Scientist: The target is a monooxygenase from Pseudomonadota, with this sequence: MAPCIVVCHFQLPVPTEAQFIEIAKRSAPMFRQLGERGLVSKDYVRGEGGAGGVYVWESRAAAEAWFTEAKLAEYAQIFGARPTLTWYDAHLTVDNKAGQVRINGQPVAGS

The starting minibinder is: NDNDEGANDEELIDIIKEVLVEVIEKLAKENGVPVDDLDPDDYTFLELLLEATEFFDNIDELYDYMSKLLEKKGFKKAAKKFDYILNFMF

Predicted complex (target, then binder):
Amino acid sequence: MAPCIVVCHFQLPVPTEAQFIEIAKRSAPMFRQLGERGLVSKDYVRGEGGAGGVYVWESRAAAEAWFTEAKLAEYAQIFGARPTLTWYDAHLTVDNKAGQVRINGQPVAGS
Amino acid sequence: NDNDEGANDEELIDIIKEVLVEVIEKLAKENGVPVDDLDPDDYTFLELLLEATEFFDNIDELYDYMSKLLEKKGFKKAAKKFDYILNFMF
């Protein structure tokens, strides 16, 4: 099953690096627990025009279970606008730290 | 008695923003930092949260201060909502 990448961007005044890390750290335990619900990894990202997250999910279904309309409406209340979501099916992955190529999430022979 | 019984999520966020403004204005005055009267309706929750962080060493100290104040005011649902929001940002 292909992993799903979701790029979530909030257009907001960019917090300082220190502010961003302090706030993001508090939520990290919850996103760690989402590993049981198919979250492979999340990079909290801070950049031009805002902040957000780059999520790798085991499947599109897992990502859809998190990014519901109710969740997006809640984020809109918190941040003043709905986040922009960009969805990708990650059919082929090169993972140099693991020493693998994966096709639809499955390691292939030949390191 | 809960002063925010029956409040929906939008109303709970409004309560949190009002108390954040109160905290910012009080702590700014105590620290000699100029701040104009803030209207919570002119700012998002995040903008007020970021401003409030200027008066604390870390987000956990801000959380503890806010949680205590919200509960003292009888806003138990807002205190729970504030905790929830901070655990799910960004």
């Amino acid at each position: 099953m292909a992993p799903c990448i979701v790029v979530c961007h909030f257009q907001l005044p960019v917090p300082t690096e220190a502010q961003f890390i302090e706030i993001a750290k508090r939520s990290a335990p919850m996103f760690r627990q989402l590993g049981e619900r198919g979250l492979v990894s999340k990079d909290y990202v801070r950049g031009e025009g805002g902040a957000g997250g780059v999520y790798v999910w085991e499947s599109r279904a897992a990502a859809e279970a998190w990014f519901t309309e109710a969740k997006l409406a809640e984020y809109a209340q918190i941040f003043g606008a709905r986040p922009t979501l960009t969805w990708y099916d990650a059919h082929l992955t090169v993972d140099n730290k693991a020493g693998q190529v994966r096709i639809n999430g499955q390691p292939v022979a030949g390191s | 008695n809960d002063n925010d019984e029956g409040a929906n999520d939008e109303e709970l966020i409004d309560i949190i923003k009002e108390v954040l403004v109160e905290v910012i204005e009080k702590l700014a005055k105590e620290n000699g930092v100029p701040v104009d009267d803030l209207d919570p309706d002119d700012y998002t929750f995040l903008e007020l949260l970021l401003e409030a962080t200027e008066f604390f060493d870390n987000i956990d100290e801000l959380y503890d201060y806010m949680s205590k104040l919200l509960e003292k005011k009888g806003f138990k649902k807002a205190a729970k909502k504030f905790d929830y929001i901070l655990n799910f940002m960004f």

All structures and binding effects here are computed predictions, not experimental measurements.

What does mutating the binder's Leu46 to Phe do?

Colleague: It is computed to be favorable and is carried forward. Either residue, in helix 2, rests against target Leu12 and Phe79 and forms a backbone hydrogen bond with target Ile78. The benefit may arise elsewhere: binder Glu47 now reaches target Pro13, and binder Phe90 trades target Ile23 for Phe10 and Ala24.

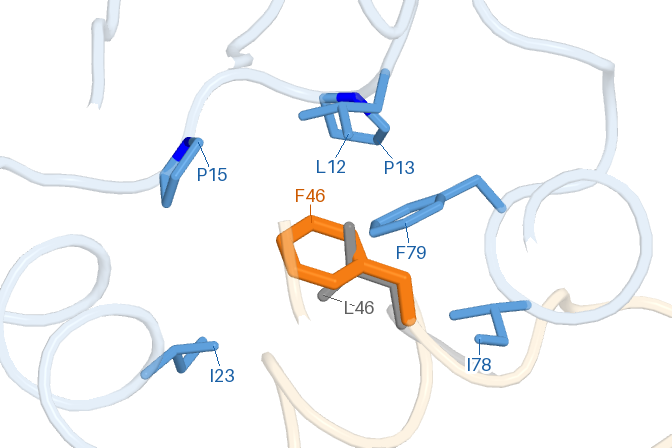
Leu46 to Phe, with the old side chain gray, the new one orange and target residues blue, including Leu12, Ile78 and Phe79. Dashes in these pictures mark polar contacts in a single prediction; the text goes by what most predictions agree on, which may be fewer bonds.

Scientist: What about Glu10 to Ser, in the binder's first helix?

Colleague: The calculation finds little difference, so Glu10 stays. Both side chains only graze target Gln77, which probably leaves little to gain or lose.

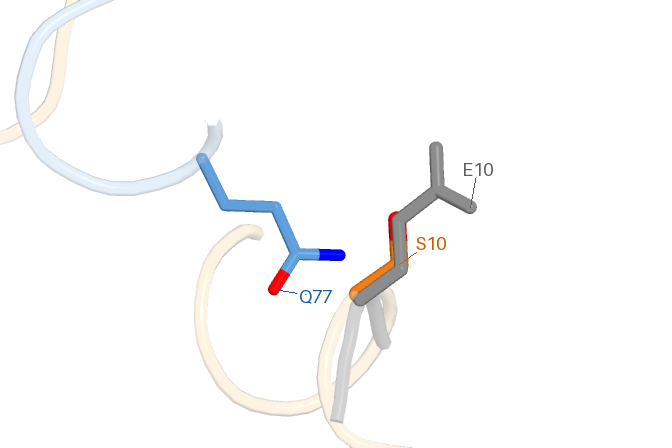
Glu10 to Ser, beside target Gln77.

Scientist: How does a candidate with Leu50 to His and Phe90 to Met fare?

Colleague: It is disfavored by the calculation and dropped. In binder helix 2, His50 still touches target Pro15 and hydrogen-bonds to Gln19. At the binder's tail, Met90 retains target Phe20 and Phe79 but loses Phe10, Ala24 and Ala51, along with backbone hydrogen bonds to Lys42 and Tyr55. Flexible methionine may fill this aromatic pocket less well than a ring, though neither mutation is tested alone.

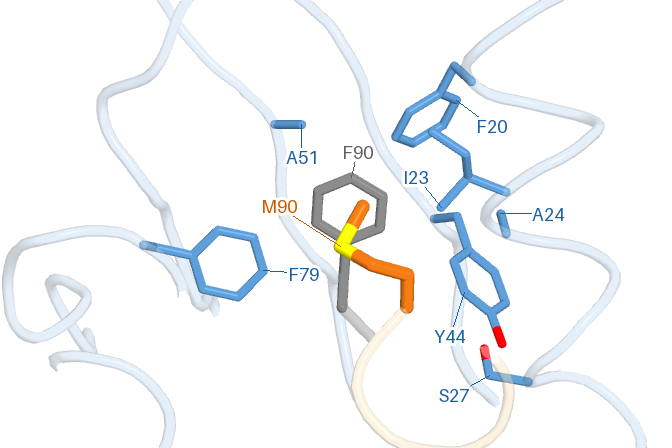
Phe90 to Met, among target Phe20, Ala24, Ala51 and Phe79.

Scientist: And binder Glu10 to His?

Colleague: That is computed to be neutral and is not kept. Histidine hydrogen-bonds to target Gln77, and binder Leu50 gains a backbone hydrogen bond to target Gln19. Such bonds compete with water, which may explain why they add so little.

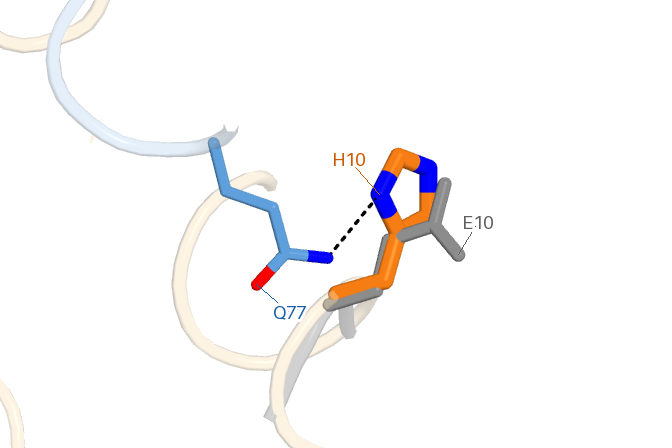
Glu10 to His, beside target Gln77.

Scientist: What happens with Asn87 to Trp, in binder helix 4?

Colleague: The calculation puts it level with the best design so far, so Asn87 remains. Asparagine skims target Arg26, Ser27 and Met30, whereas tryptophan settles against Met30. The binder's tail also gains contact with target Ile23 and Ile78. Why this extra packing brings no benefit is unclear.

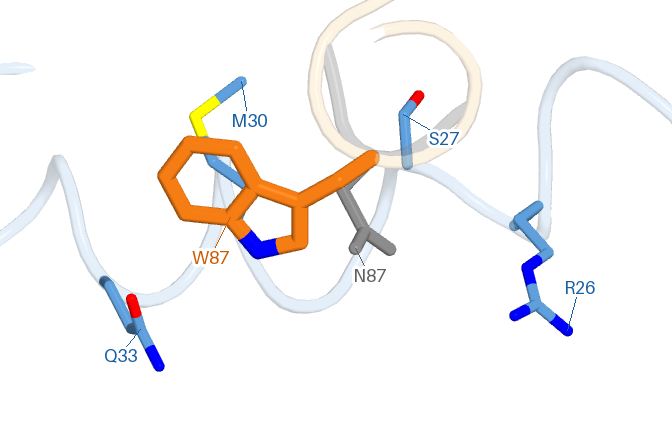
Asn87 to Trp, near target Arg26, Ser27 and Met30.

Scientist: Suppose the binder takes Glu54 to Arg together with Lys81 to Tyr?

Colleague: The pair is favored by the calculation, and both join Phe46 in the best design so far. Position 54, in helix 2, gives up a hydrogen bond to target Gln19 and finds no lasting partner. Position 81, in helix 4, exchanges a salt bridge with target Glu74 for a faint touch. Meanwhile, binder Phe88, Met89 and Phe90 gain contact with target Glu74, Ile78 and Gly52, respectively. Better seating of the tail might outweigh the polar losses, but neither mutation can be credited separately.

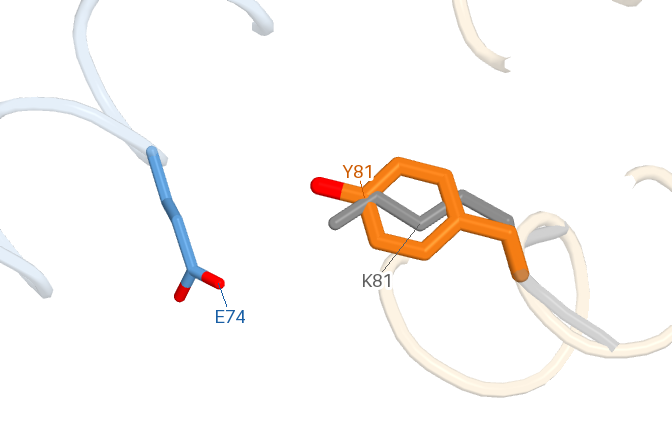
Lys81 to Tyr, beside target Glu74.

Scientist: What is the effect of Asp83 to Ser, also in helix 4?

Colleague: Essentially none is computed, and the binder keeps Asp83. Aspartate forms a salt bridge with target Arg26, which serine hardly reaches. That bridge may be dispensable because binder Asp60 also pairs with the arginine.

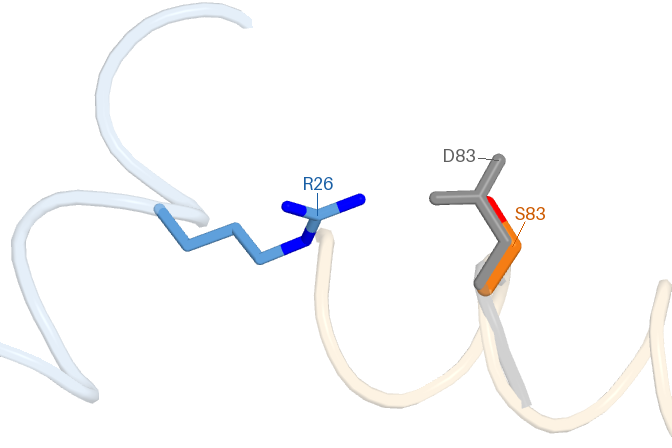
Asp83 to Ser, beside target Arg26.

Scientist: And Ile59 to Met, in binder helix 3?

Colleague: It is neither favored nor disfavored, so Ile59 stays. Methionine preserves the contacts with target Glu22 and Ile23 but leaves Arg26, which also loses its salt bridge to binder Asp60. Binder Phe46 replaces Leu49 against target Ile23, suggesting a rearrangement without net gain.

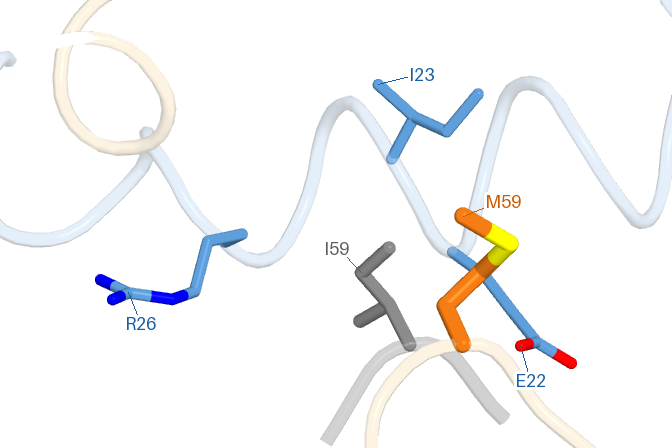
Ile59 to Met, with target Glu22, Ile23 and Arg26.

Scientist: How does binder Tyr84 to Phe compare?

Colleague: This mutation is computed to be unfavorable and is set aside. The helix 4 ring still lies against target Glu74, but without the hydroxyl, the hydrogen bonds to target Lys71 and Glu74 disappear. Binder Phe88 also slips away from target Glu74 and Ile78. The hydroxyl plausibly helps position this helix.

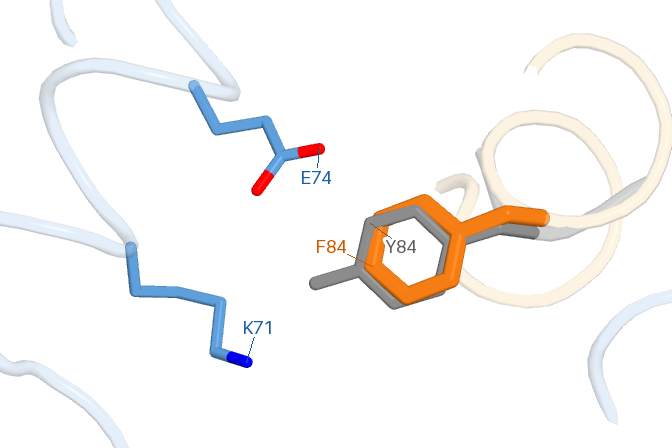
Tyr84 to Phe, with target Lys71 and Glu74.

Scientist: What about combining Asp9 to Lys and Tyr63 to Asp in the binder?

Colleague: The computed result is about even, and neither is adopted. In helix 1, Lys9 turns a like-charge approach to target Glu74 into a salt bridge. In helix 3, Asp63 replaces ring packing against target Arg26 with another bridge. However, binder Tyr84 loses its hydrogen bond to Glu74, and binder Leu49 and Ile59 leave target Ile23, perhaps cancelling the improved charge pairing.

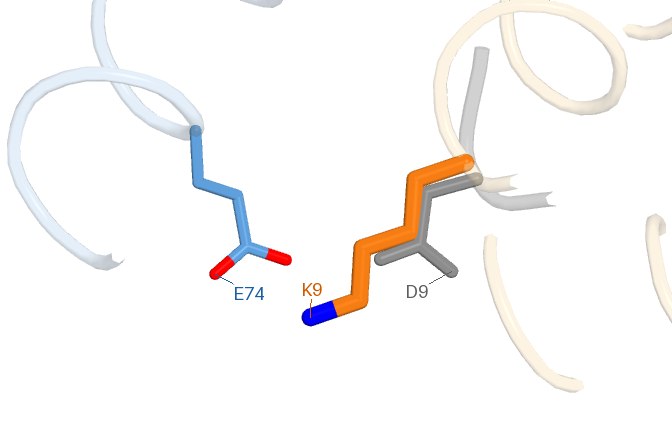
Asp9 to Lys, beside target Glu74.

Scientist: What does Phe45 to Trp do in binder helix 2?

Colleague: It is strongly disfavored by the calculation and discarded. Phenylalanine touches target Ile78, while tryptophan also reaches Phe79 and hydrogen-bonds to the Ile78 backbone. Yet binder Phe46 loses its own backbone bond to Ile78, and binder Tyr84 its bond to target Lys71. The bulkier ring may disturb the close approach of the two backbones.

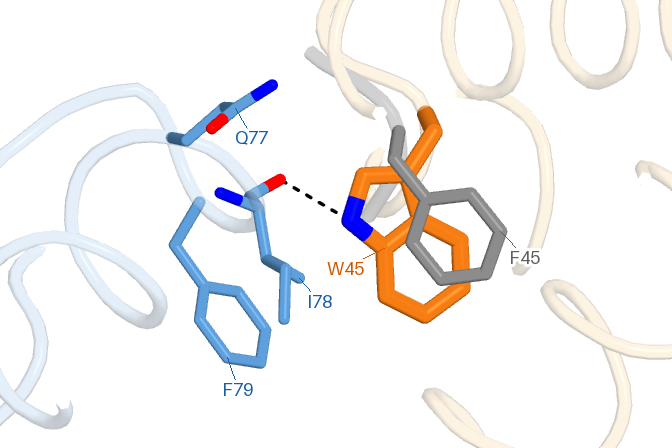
Phe45 to Trp, with target Gln77, Ile78 and Phe79.

Scientist: And Phe88 to Arg, in binder helix 4?

Colleague: The calculation shows no real change, so Phe88 stays. Its ring sits among target Trp66, Lys71, Glu74, Tyr75 and Ile78, with a backbone hydrogen bond to Tyr75. Arginine instead lies against target Met30, near the like charge of Lys71. Binder Asn87 gains a hydrogen bond to target Arg26, but the contacts do not really explain this tolerance.

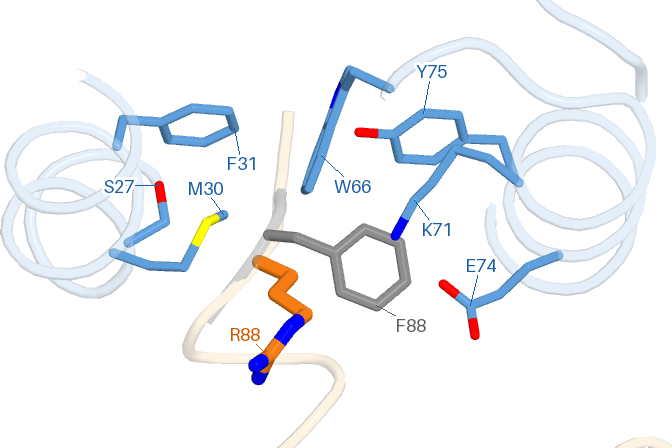
Phe88 to Arg, among target Met30, Trp66, Lys71 and Tyr75.

Scientist: How does binder Phe46 to Val turn out?

Colleague: Valine is computed to be unfavorable, and Phe46 is retained. It touches target Ile78 and Phe79 but loses Leu12 and the backbone hydrogen bond to Ile78. Binder Phe90 also loses target Phe10 and Ala24. Valine branches right next to the backbone, which suits helices poorly and may distort that bond.

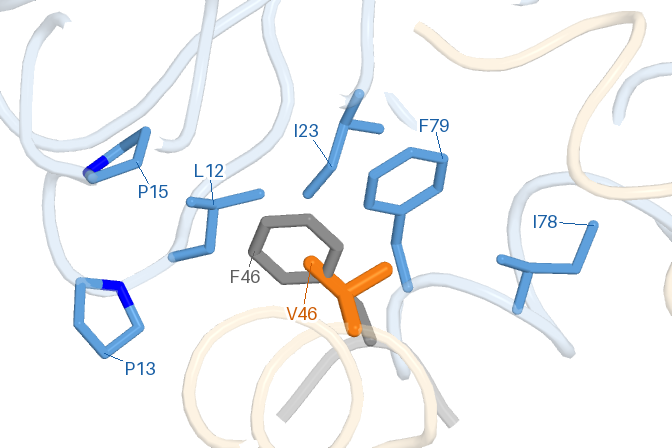
Phe46 to Val, near target Leu12, Ile78 and Phe79.

Scientist: What of a candidate carrying Ile85 to Glu and Phe90 to Trp?

Colleague: It is computed to be highly unfavorable, and both are dropped. In binder helix 4, Glu85 gives up hydrophobic contact with target Ile78 and brings a negative charge near target Glu74, while binder Tyr84 loses its hydrogen bonds. Binder Trp90 stays in the pocket but loses target Ala24 and the backbone bond to Tyr55. Repulsion, crowding or both could be responsible.

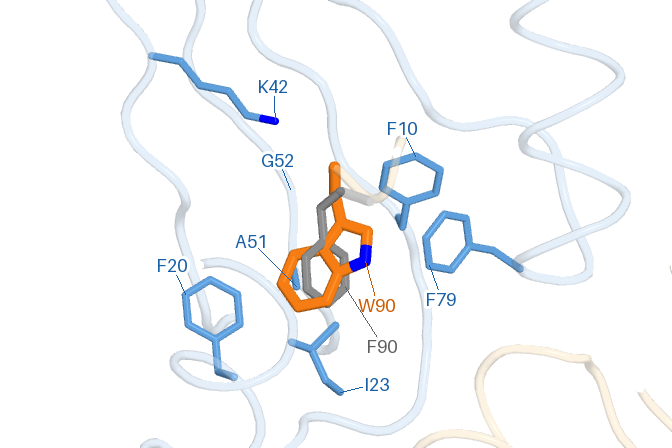
Phe90 to Trp, among target Phe10, Phe20, Lys42 and Phe79.

Scientist: And binder Phe45 to Leu?

Colleague: Leucine is favored by the calculation and enters the best design so far. It maintains the packing against target Ile78 and adds a backbone-to-backbone hydrogen bond with it, alongside that of binder Phe46. Binder Met89 shifts from target Ile78 to Ile23. A smaller side chain may let the backbones meet more comfortably, consistent with the tryptophan result at position 45.

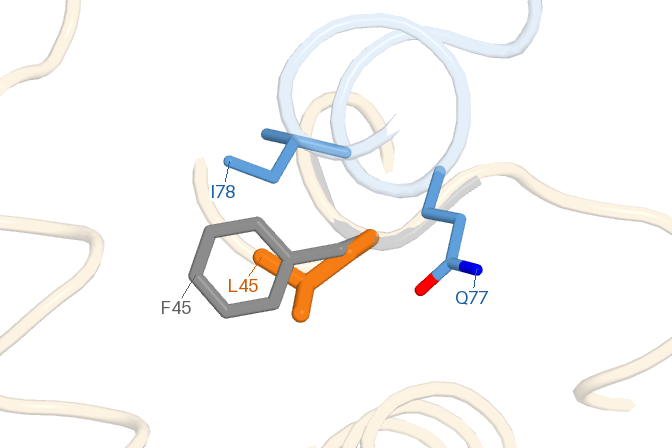
Phe45 to Leu, with target Gln77 and Ile78.

Scientist: With that in place, what does binder Phe46 to Ala do?

Colleague: It is computed to be roughly neutral, so Phe46 remains. Alanine loses target Leu12 but touches Ile78 and Phe79 and, unlike valine, preserves the backbone bond to Ile78. Backbone geometry may therefore matter more than bulk here, although alanine has Leu45 as its neighbor and valine has Phe45.

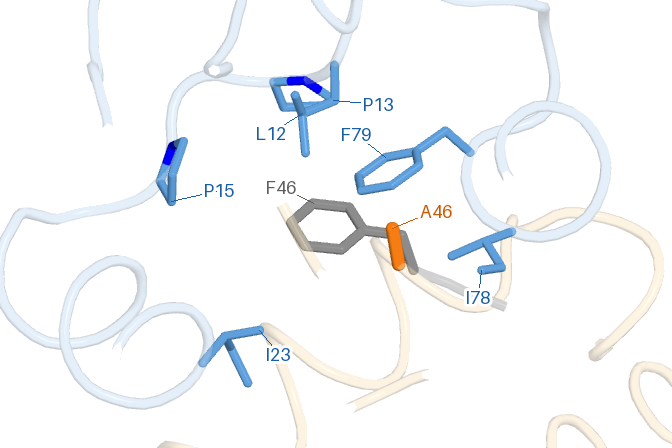
Phe46 to Ala, near target Leu12, Ile78 and Phe79.

Scientist: How about binder Glu47 to Leu with Phe88 to Lys?

Colleague: Together they are disfavored by the calculation and left out. Position 47, in helix 2, touches target Pro13 either way. Lys88 abandons the site around target Trp66 and Tyr75 for Met30, and binder Leu45 loses both its packing and its backbone bond with target Ile78. Since arginine is tolerated at position 88, losing the ring is not a sufficient explanation, and either mutation could contribute.

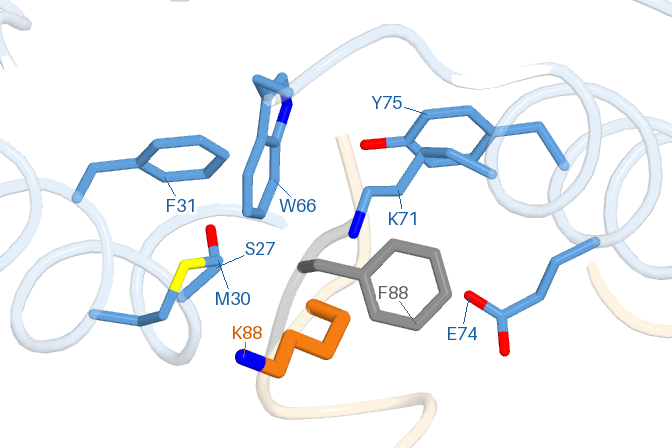
Phe88 to Lys, among target Met30, Trp66, Lys71 and Tyr75.

Scientist: What follows from binder Tyr63 to Phe plus Leu86 to Ile?

Colleague: That candidate is heavily disfavored by the calculation and is not kept. Phe63 still leans on target Arg26, but Ile86, in helix 4, only brushes the arginine that leucine lies against. Binder Leu45 and Leu50 lose backbone bonds to target Ile78 and Gln19, respectively, and binder Leu49 leaves target Ile23. These distant losses suggest that the helices shift, without showing which mutation is the cause.

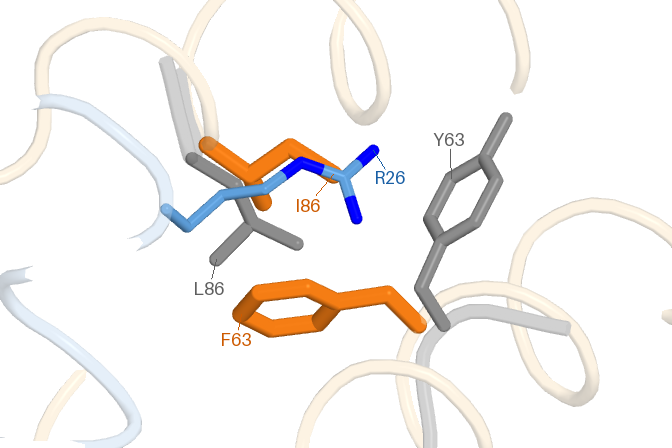
Leu86 to Ile and Tyr63 to Phe, around target Arg26.

Scientist: And Thr44 to Trp, in the binder loop before helix 2?

Colleague: It is computed to be very unfavorable, so Thr44 stays. Tryptophan keeps threonine's contact with target Phe79 and adds Gly80. However, binder Leu45 loses its backbone bond to target Ile78, and binder Phe88 loses target Glu74 and Ile78. As at position 45, a large ring seems to interfere with the backbone pairing.

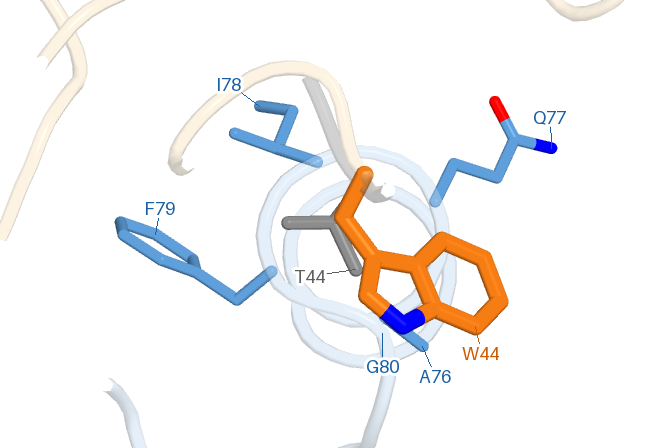
Thr44 to Trp, near target Ile78, Phe79 and Gly80.

Scientist: Which design is best overall?

Colleague: The one combining Phe45 to Leu, Leu46 to Phe, Glu54 to Arg and Lys81 to Tyr. It is computed to be far more favorable than the start, and its interface is predicted with confidence. Its sequence is: NDNDEGANDEELIDIIKEVLVEVIEKLAKENGVPVDDLDPDDYTLFELLLEATRFFDNIDELYDYMSKLLEKKGFKKAAKYFDYILNFMF

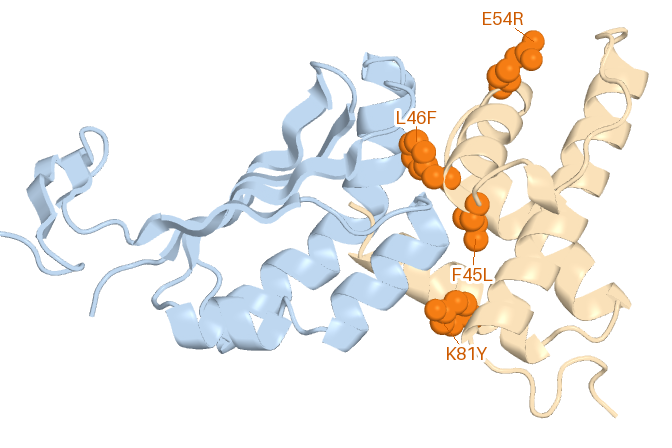
The final complex, with the target pale blue, the binder pale orange and side chains that differ from the start as orange spheres.

Scientist: What does this target want from a binder?

Colleague: The predictions favor backbone hydrogen bonds from binder positions 45 and 46 to target Ile78, surrounded by hydrophobic side chains. Leucine is preferred at 45. Phenylalanine suits 46, where alanine also serves beside Leu45. At the tail, they favor keeping binder Phe90 in the pocket lined by target Phe10, Phe20 and Phe79, and hydrophobic Ile85 against target Ile78, though both inferences rest on paired mutations. The evidence is more direct for binder Tyr84, whose hydroxyl reaches target Lys71 and Glu74.

Binder positions 10, 59, 83, 87 and 88 tolerate the single mutations tried, and extra salt bridges or packing do not reliably improve predicted binding. The predictions argue against tryptophan at 44 or 45 and valine at 46. With less certainty about the individual cause, they also discourage a negative charge at 85, replacing Phe90, pairing Leu47 with Lys88, and changing Tyr63 and Leu86 together. Most of the disfavored candidates lose a backbone bond to target Ile78, so that pairing is the first thing to preserve.